Designing a minibinder against a putative TetR-family regulator

The binder covers a mostly helical surface on a putative TetR-family transcriptional regulator from Actinomycetes. Exposed methionine, tryptophan and histidine side chains lie on this surface, with a short loop at one edge and acidic residues at another. The binder, an 86-residue miniprotein, meets it mainly with its first two helices.

Target sequence: MTDTTRRPATRDKERTRQAVIAATERLVQERGMRFSIADVAAAAEISKGGVLYHFTNRDALLVAVVEHAIARFHSEVMRHTDITENRAGKLLRGYVRALCGGSDEAVQVFAPFTHWAGIEEIPEIAELLRADAAWWRTALLDDGLPAARTHSVRFAAEGVAAAITTEIAYITADDLALTRAALLELAEPDPA

Starting binder sequence: DEDEEERLHELRILLFLLKKAKKFGDPGFMNLFIRQYMENVDDEELIEKIEKALDSGDKDDYAIAIEALEEYIDDFEDEIDDDDDD

The predicted pose of the binder on its target:
């Protein structure tokens, strides 16, 4: 008998775990990578032992923060995807909507991988980022549009998100709206 | 009701992700995404079917979970229609 079955106590444990992850993410945003387990405990309003119950060490906690960021990004893209469509490109259009001005959260989550020095030095994080990138490639190519168009639109949307987050403002609100509309049109199936 | 429509949307996302997981055959990584949508399921038998599929990676287990979730969504859609009529 394993302890993999979901029960009310397991859901409370997971809720506490997620609260610790969220507190750590806020600390990382405030202090970068300079934080202690004690700082996390204070921010999450639990004991240091409580944090260590969920996360053996700081690297394990950082892996969980990255996992959470990846999951949030997926969630934001899915919120912007019309899942009921039967037309090619529905996931790619959701991707464009989220990254091109539809979701500040998606853009912010996308940006942390470009601003966190040394994050890829943790082997598990490097593998998570590789696996996530591979998943998006596979899912978007399975979305019914030709591969070249899919890649072109995907990378353009990612470039827009990067432009939104840079300190040099290369994109105005009007430029963003025009670019988003153009990418959404490119993400439409060809006329029958 | 907005909360019920959002919950329905998230159930449809769960179904979409289970179908991708069955097709791609990479259940370990998919757990990151799928578990966040399982909070919208309050049927313990359905939760157990989904968990079994995620643990085993077996396409037959996914097929069982997908069919059960499709039925659950149909029932939830009927529930929303009744509430909107009231």
């Amino acid at each position: 008998m394993t302890d993999t079955t979901r029960r009310p106590a397991t859901r409370d444990k997971e809720r506490t775990r997620q609260a610790v992850i969220a507190a750590t993410e806020r600390l990382v945003q405030e202090r970068g990578m300079r934080f202690s387990i004690a700082d996390v405990a204070a921010a999450a309003e639990i004991s240091k032992g409580g944090v260590l119950y969920h996360f053996t060490n700081r690297d394990a906690l950082l892996v969980a923060v990255v996992e959470h960021a990846i999951a949030r990004f997926h969630s934001e893209v899915m919120r912007h995807t019309d899942i009921t469509e039967n037309r090619a490109g529905k996931l790619l259009r959701g991707y464009v909507r989220a990254l091109c001005g539809g979701s500040d959260e998606a853009v912010q989550v996308f940006a942390p991988f470009t601003h966190w020095a040394g994050i890829e030095e943790i082997p598990e994080i490097a593998e998570l980022l590789r696996a996530d990138a591979a998943w998006w490639r596979t899912a978007l190519l399975d979305d019914g549009l030709p591969a070249a168009r899919t890649h072109s639109v995907r990378f353009a949307a990612e470039g827009v998100a990067a432009a939104i987050t840079t300190e040099i403002a290369y994109i105005t609100a009007d430029d963003l709206a025009l670019t988003r509309a153009a990418l959404l049109e490119l993400a439409e199936p060809d006329p029958a | 009701d907005e909360d019920e429509e959002e919950r329905l949307h998230e159930l449809r996302i769960l179904l979409f992700l289970l179908k991708k997981a069955k097709k791609f055959g990479d259940p370990g990584f998919m757990n990151l995404f799928i578990r966040q949508y399982m909070e919208n399921v309050d049927d313990e038998e359905l939760i157990e079917k989904i968990e079994k599929a995620l643990d085993s990676g077996d396409k037959d287990d996914y097929a069982i979970a997908i069919e059960a979730l499709e039925e659950y969504i149909d029932d939830f859609e009927d529930e929303i229609d009744d509430d909107d009529d009231d």

Nothing here has been tested at the bench: the structures and all effects on binding are computed predictions.

At the start, the binder's first helix runs from target Ile83 and Met78 past Trp135 to Asp142, where binder Lys20 and Lys23 form salt bridges. Its second helix lies against the target stretch from Glu67 to His74 and also reaches Trp135. Each candidate is made from, and compared with, the best design so far, called the parent. Mutations are always in the binder.

Problem. Binder Arg12, in the first helix, rests against Ile83 and Thr84 of the target loop. What does Arg12Gln do?

Solution. It is predicted to strengthen binding, and the candidate becomes the parent. Gln12 only grazes those loop residues, and binder His9 eases away from Ile83, so added contact does not explain the gain. A shorter, neutral side chain may simply be easier to accommodate beside this loop.

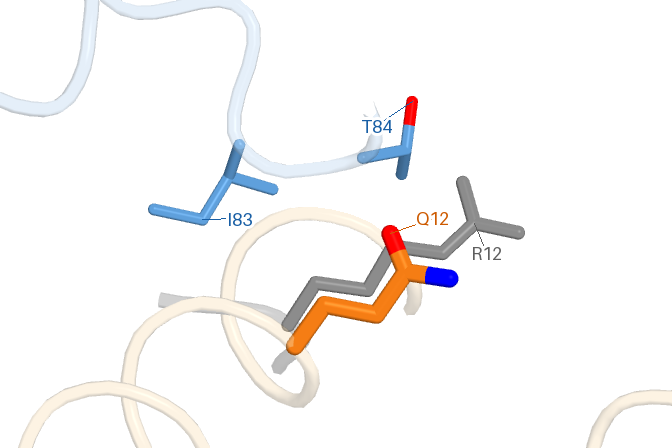
Arg12Gln beside target Ile83 and Thr84, with the old side chain in gray, the new one in orange and target residues in blue. Throughout, dashed lines are the polar contacts of just the one model drawn; the text goes by what most predictions agree on, which may be fewer bonds.

Problem. Binder His9 now lightly brushes target Met78, Thr81 and Ile83, while Met30, in the second helix, lies against Trp135. How do His9Tyr and Met30Asn fare together?

Solution. The pair is predicted to bind worse, and the parent stays. Tyr9 hydrogen-bonds to the backbone of target Met78 and Thr81 and leans on Ile83, while Asn30 hydrogen-bonds to Trp135. New hydrogen bonds need not pay, since polar groups must shed water to form them. Losing methionine's packing against the tryptophan is a plausible cost, but the effects of the mutations cannot be separated.

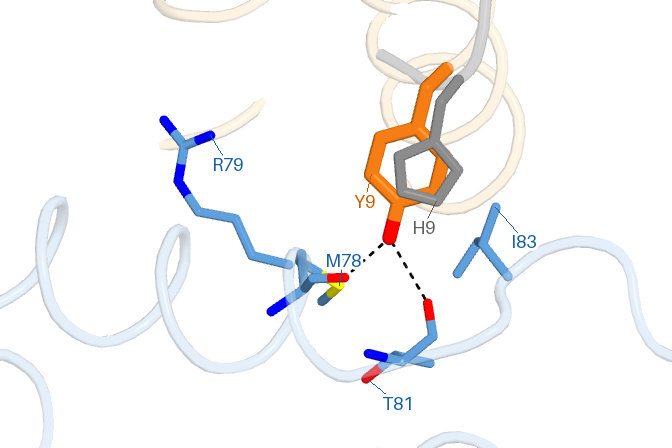
His9Tyr with target Met78, Arg79, Thr81 and Ile83.

Problem. Binder Phe24, late in the first helix, spreads across target Thr138, Ala139 and Asp142. What follows from Phe24Gln?

Solution. Binding is predicted to weaken sharply, so Phe24 is kept. Gln24 retains only the contact with Thr138. A broad, nonpolar ring probably covers this stretch of target helix in a way that a narrow, polar side chain cannot.

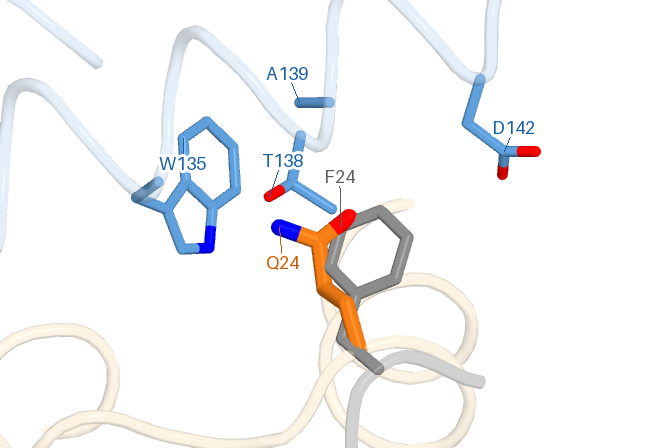
Phe24Gln with target Trp135, Thr138, Ala139 and Asp142.

Problem. Binder Phe29, in the second helix, sits against target Ile70, Ala131 and Asp132. What is the effect of Phe29Met?

Solution. The mutation is predicted to be neutral and is not carried forward. Met29 reaches the same target residues, while binder His9 settles against Ile83 and Leu32 against Ala71. This site seems to accept a sizeable hydrophobic side chain with or without a ring.

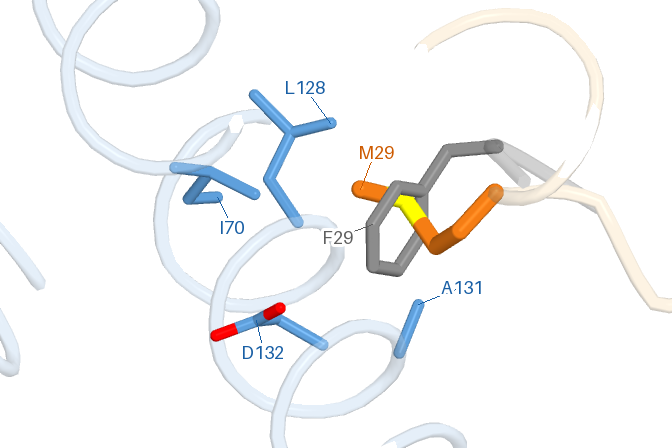
Phe29Met with target Ile70, Leu128, Ala131 and Asp132.

Problem. Binder Ile13, in the first helix, presses on target Met78. How does the design respond to Ile13Asp?

Solution. It is predicted to bind far worse, and the parent is retained. The candidate cannot be placed reliably on the target, so there are no new contacts to interpret. The likely trouble is that a carboxylate set against methionine gives up water without finding a polar partner.

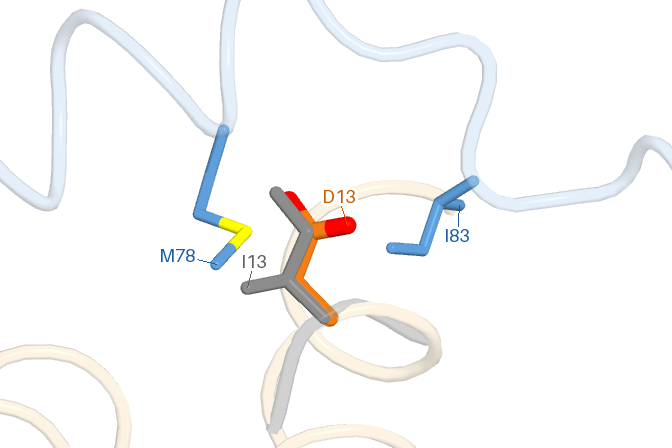
Ile13Asp near target Met78 and Ile83, with the variant laid onto the parent's pose.

Problem. One helical turn along, binder Phe16 contacts target Met78, Ile83 and Lys90. What happens with Phe16Thr?

Solution. This is predicted to be strongly deleterious, and Phe16 stays. Again, the binder's position on the target becomes uncertain. Threonine is probably too short to span the space between these side chains, and its branching near the backbone also suits a helix poorly.

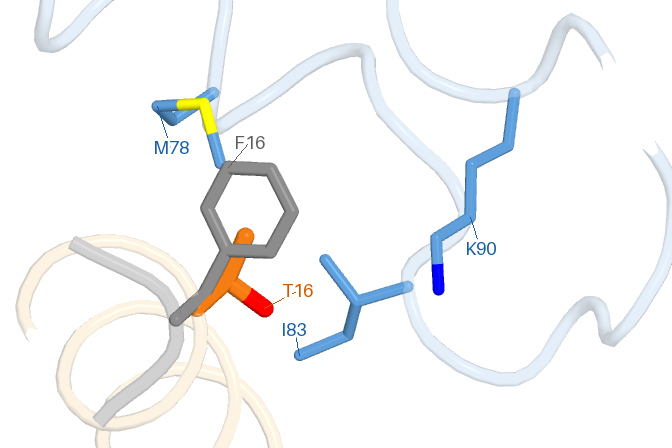
Phe16Thr with target Met78, Ile83 and Lys90.

Problem. Binder Leu17, in the first helix, leans on target Trp135. What comes of Leu17Val?

Solution. The change is predicted to weaken binding and is set aside. Val17 no longer reaches Trp135 and just skims Met78, although binder Met30 picks up contact with His74. Both side chains are hydrophobic, so leucine's extra reach, and perhaps its greater helix preference, is the likely difference.

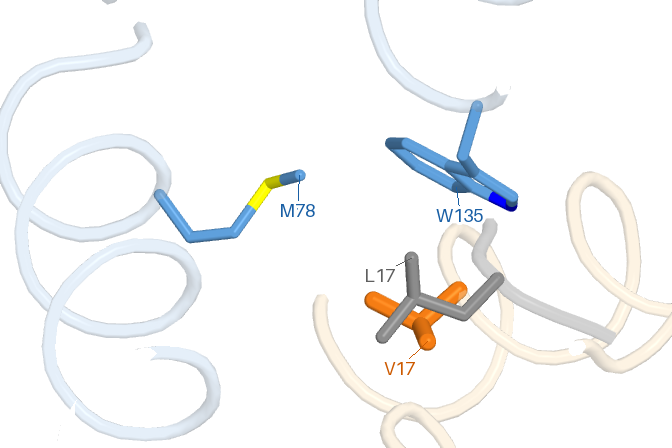
Leu17Val with target Met78 and Trp135.

Problem. Binder Gly28, at the start of the second helix, makes no lasting contact with the target. What does Gly28Lys do?

Solution. It is predicted to be beneficial, and this candidate is the new parent. Lys28 has no steady target partner either, but binder Asp26 now hydrogen-bonds to Trp135, and Met30 gains contact with His74. The effect is presumably indirect: replacing a flexible glycine may steady the helix and help position its neighbours.

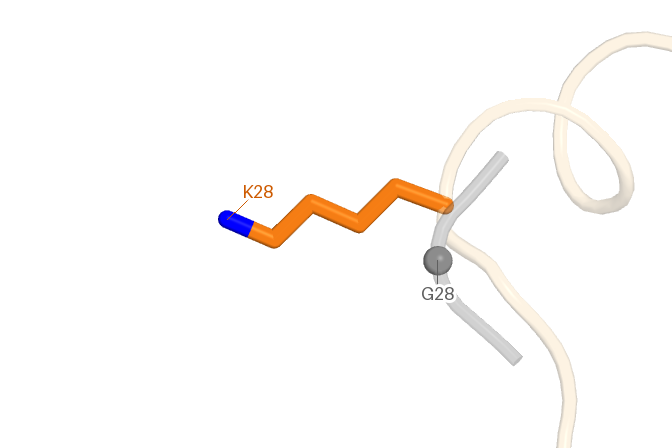
Gly28Lys, with the old binder laid onto the new pose and no target residue near enough to be drawn.

Problem. Binder Met30 now touches both His74 and Trp135 of the target. How does Met30Leu compare?

Solution. The prediction is weaker binding, so methionine remains. Leu30 touches the same rings, and binder Gln36 gains a hydrogen bond to target Ser75. However, Trp135 loses its packing with binder Leu17 and its hydrogen bond with Asp26. Unbranched, flexible methionine may fit here while letting its neighbours approach the tryptophan. The earlier candidate containing Met30Asn is consistent with that reading.

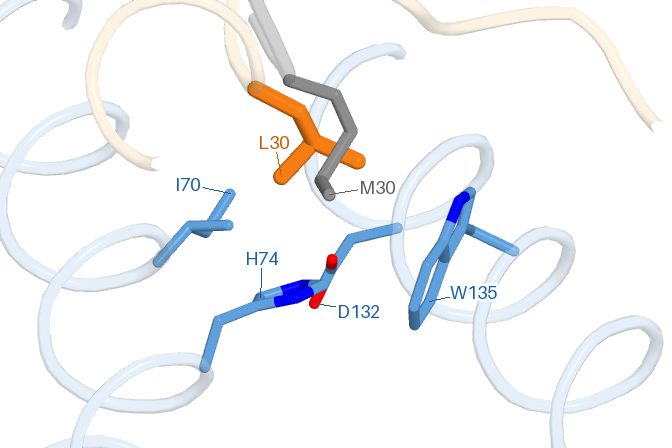
Met30Leu with target Ile70, His74, Asp132 and Trp135.

Problem. Asp26, in the binder loop between the helices, hydrogen-bonds to target Trp135. Phe33, in the second helix, lies on target Ala71, His74 and Ser75. What results from Asp26Asn together with Phe33Val?

Solution. The combination is predicted to bind better, and both mutations pass into the parent. Asn26 has no persistent target contact. Val33 keeps Ala71 and His74 but not Ser75, and binder Leu32 gains packing on His68 and Ala71. The smaller side chain may let the helices sit closer, though this candidate alone cannot show which mutation is responsible.

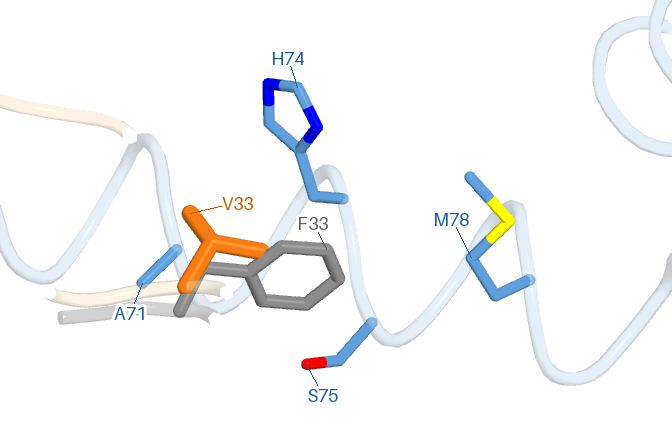
Phe33Val with target Ala71, His74, Ser75 and Met78.

Problem. In this parent, binder Phe29 contacts target Ile70, Leu128, Ala131 and Asp132. What does Phe29Met do in the new setting?

Solution. Predicted binding is essentially unchanged, and Phe29 is kept. Met29 trades Ile70 for Trp135 and holds the other contacts. Similar results in different parents support the idea that hydrophobic bulk matters more here than exact shape.

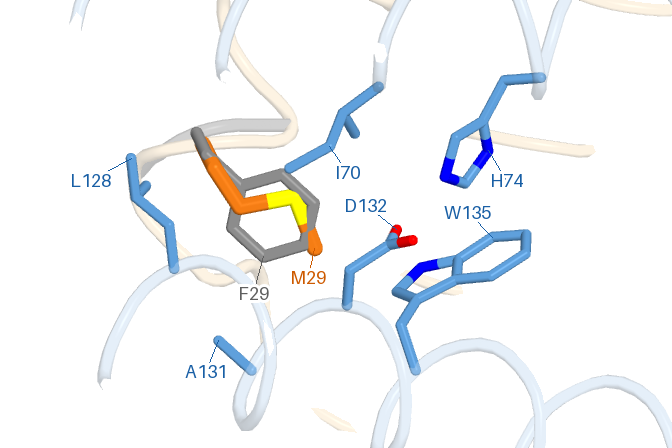
Phe29Met with target Ile70, His74, Leu128, Ala131, Asp132 and Trp135.

Problem. Binder Gln36, further along the second helix, hydrogen-bonds to target Ser75. What is the consequence of Gln36Ala?

Solution. It is predicted to be harmless, but offers no advantage and is not adopted. Ala36 makes no steady contact with the target. The lost hydrogen bond may be worth little because water can replace it, or alanine's helix preference may offset the loss.

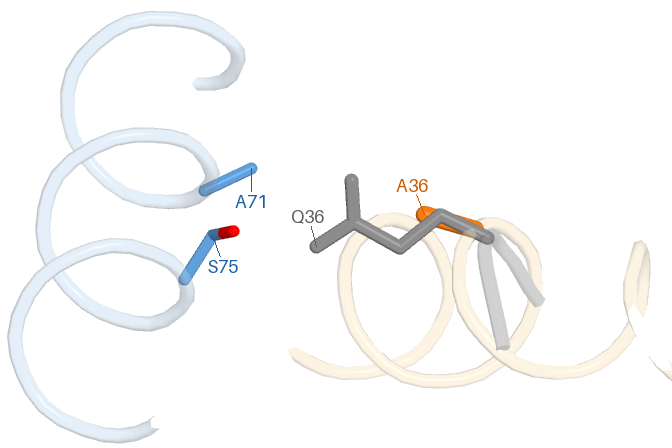
Gln36Ala with target Ala71 and Ser75.

Problem. Binder Phe16 now nestles against target Met78, Ile83 and Leu91. How does Phe16Tyr fare?

Solution. This candidate is predicted to bind about as well as the parent, which stays in place. Tyr16 keeps Met78 and Ile83 but loses Leu91. Taken with Phe16Thr, the result suggests that the site needs a large side chain such as an aromatic ring and can tolerate an added hydroxyl.

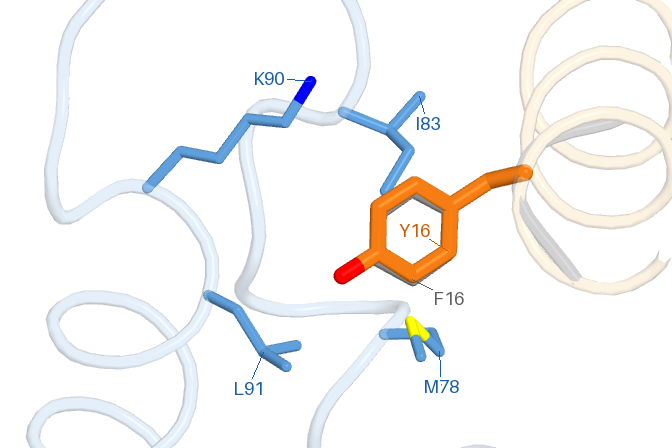
Phe16Tyr with target Met78, Ile83, Lys90 and Leu91.

Problem. Binder Glu39, in the second helix, has no regular partner on the target. What happens with Glu39Pro?

Solution. The predicted effect is neutral, and Glu39 remains. Pro39 also stays clear of the target, while binder Gln36 gains contact with Ala71 and Leu32 loses His68. Proline often disrupts helices, but this position may lie far enough beyond the main contacts for any distortion to matter little.

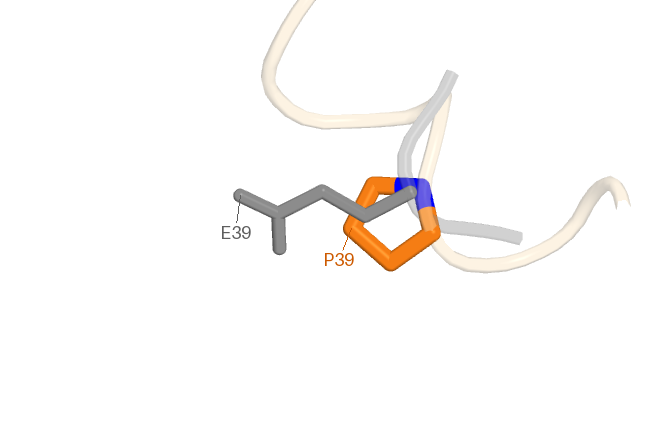
Glu39Pro, with no target residue close enough to be drawn.

Problem. Binder Val33 rests on target Ala71 and His74, and Glu39 still has no steady contact. What do Val33Phe and Glu39Pro do together?

Solution. They are predicted to be harmful, and neither is kept. Phe33 adds contact with target Ser75, and Pro39 gains no partner. Meanwhile, binder Leu32 loses His68 and Ala71, and His9 loses a hydrogen bond to the backbone of Thr81. Since Glu39Pro alone is predicted to be neutral, the phenylalanine is the likelier cause, perhaps by propping the helices apart. This also suggests that Phe33Val contributes to the earlier gain.

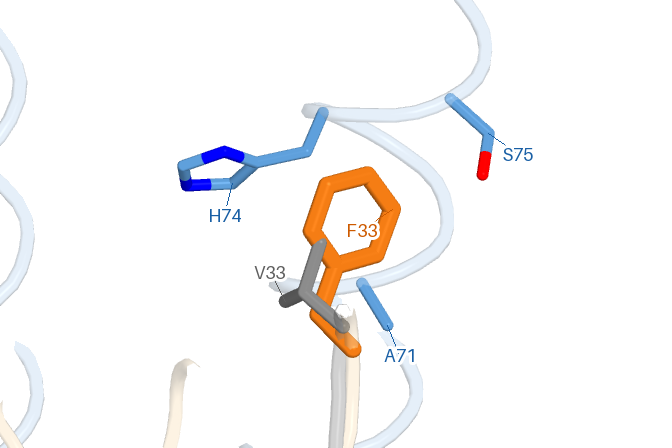
Val33Phe with target Ala71, His74 and Ser75.

The best design overall carries Arg12Gln, Asp26Asn, Gly28Lys and Phe33Val. It is predicted to bind far better than the starting design, and its interface is modelled with confidence.

Final binder sequence: DEDEEERLHELQILLFLLKKAKKFGNPKFMNLVIRQYMENVDDEELIEKIEKALDSGDKDDYAIAIEALEEYIDDFEDEIDDDDDD

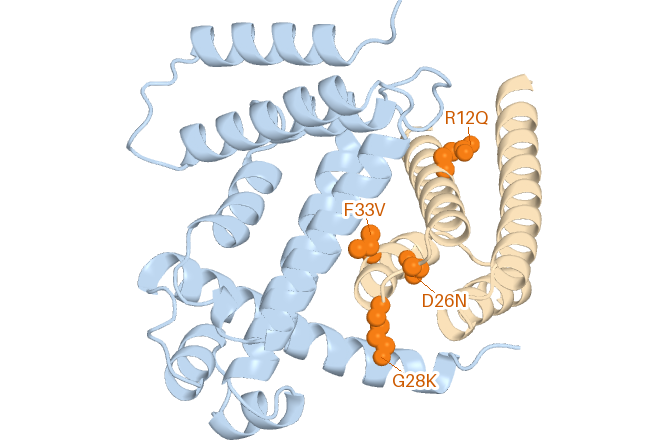
The final complex, with the target in pale blue, the binder in pale orange and side chains that differ from the start as orange spheres.

For this target, the predictions favor hydrophobic side chains of the right size. On the binder's first helix, they favor isoleucine at 13 and an aromatic ring at 16 against target Met78 and Ile83, leucine at 17 to reach Trp135, and phenylalanine at 24 over Thr138 and Asp142. Neutral glutamine is preferred to arginine at 12. Binder Lys20 and Lys23 pair with target Asp142 in the final model, though their contribution is untested.

On the second helix, the predictions favor lysine over glycine at 28, phenylalanine or methionine at 29, methionine at 30 against target His74 and Trp135, and probably a small side chain such as valine at 33, leaving room for binder Leu32 to meet the target helix. Positions 36 and 39 appear tolerant, and the separate value of Asn26 is unknown. The changes to avoid, by these predictions, are a charge at 13, a smaller or polar replacement at 16, 17 or 24 that gives up the packing, branching at 30, and probably extra bulk at 33.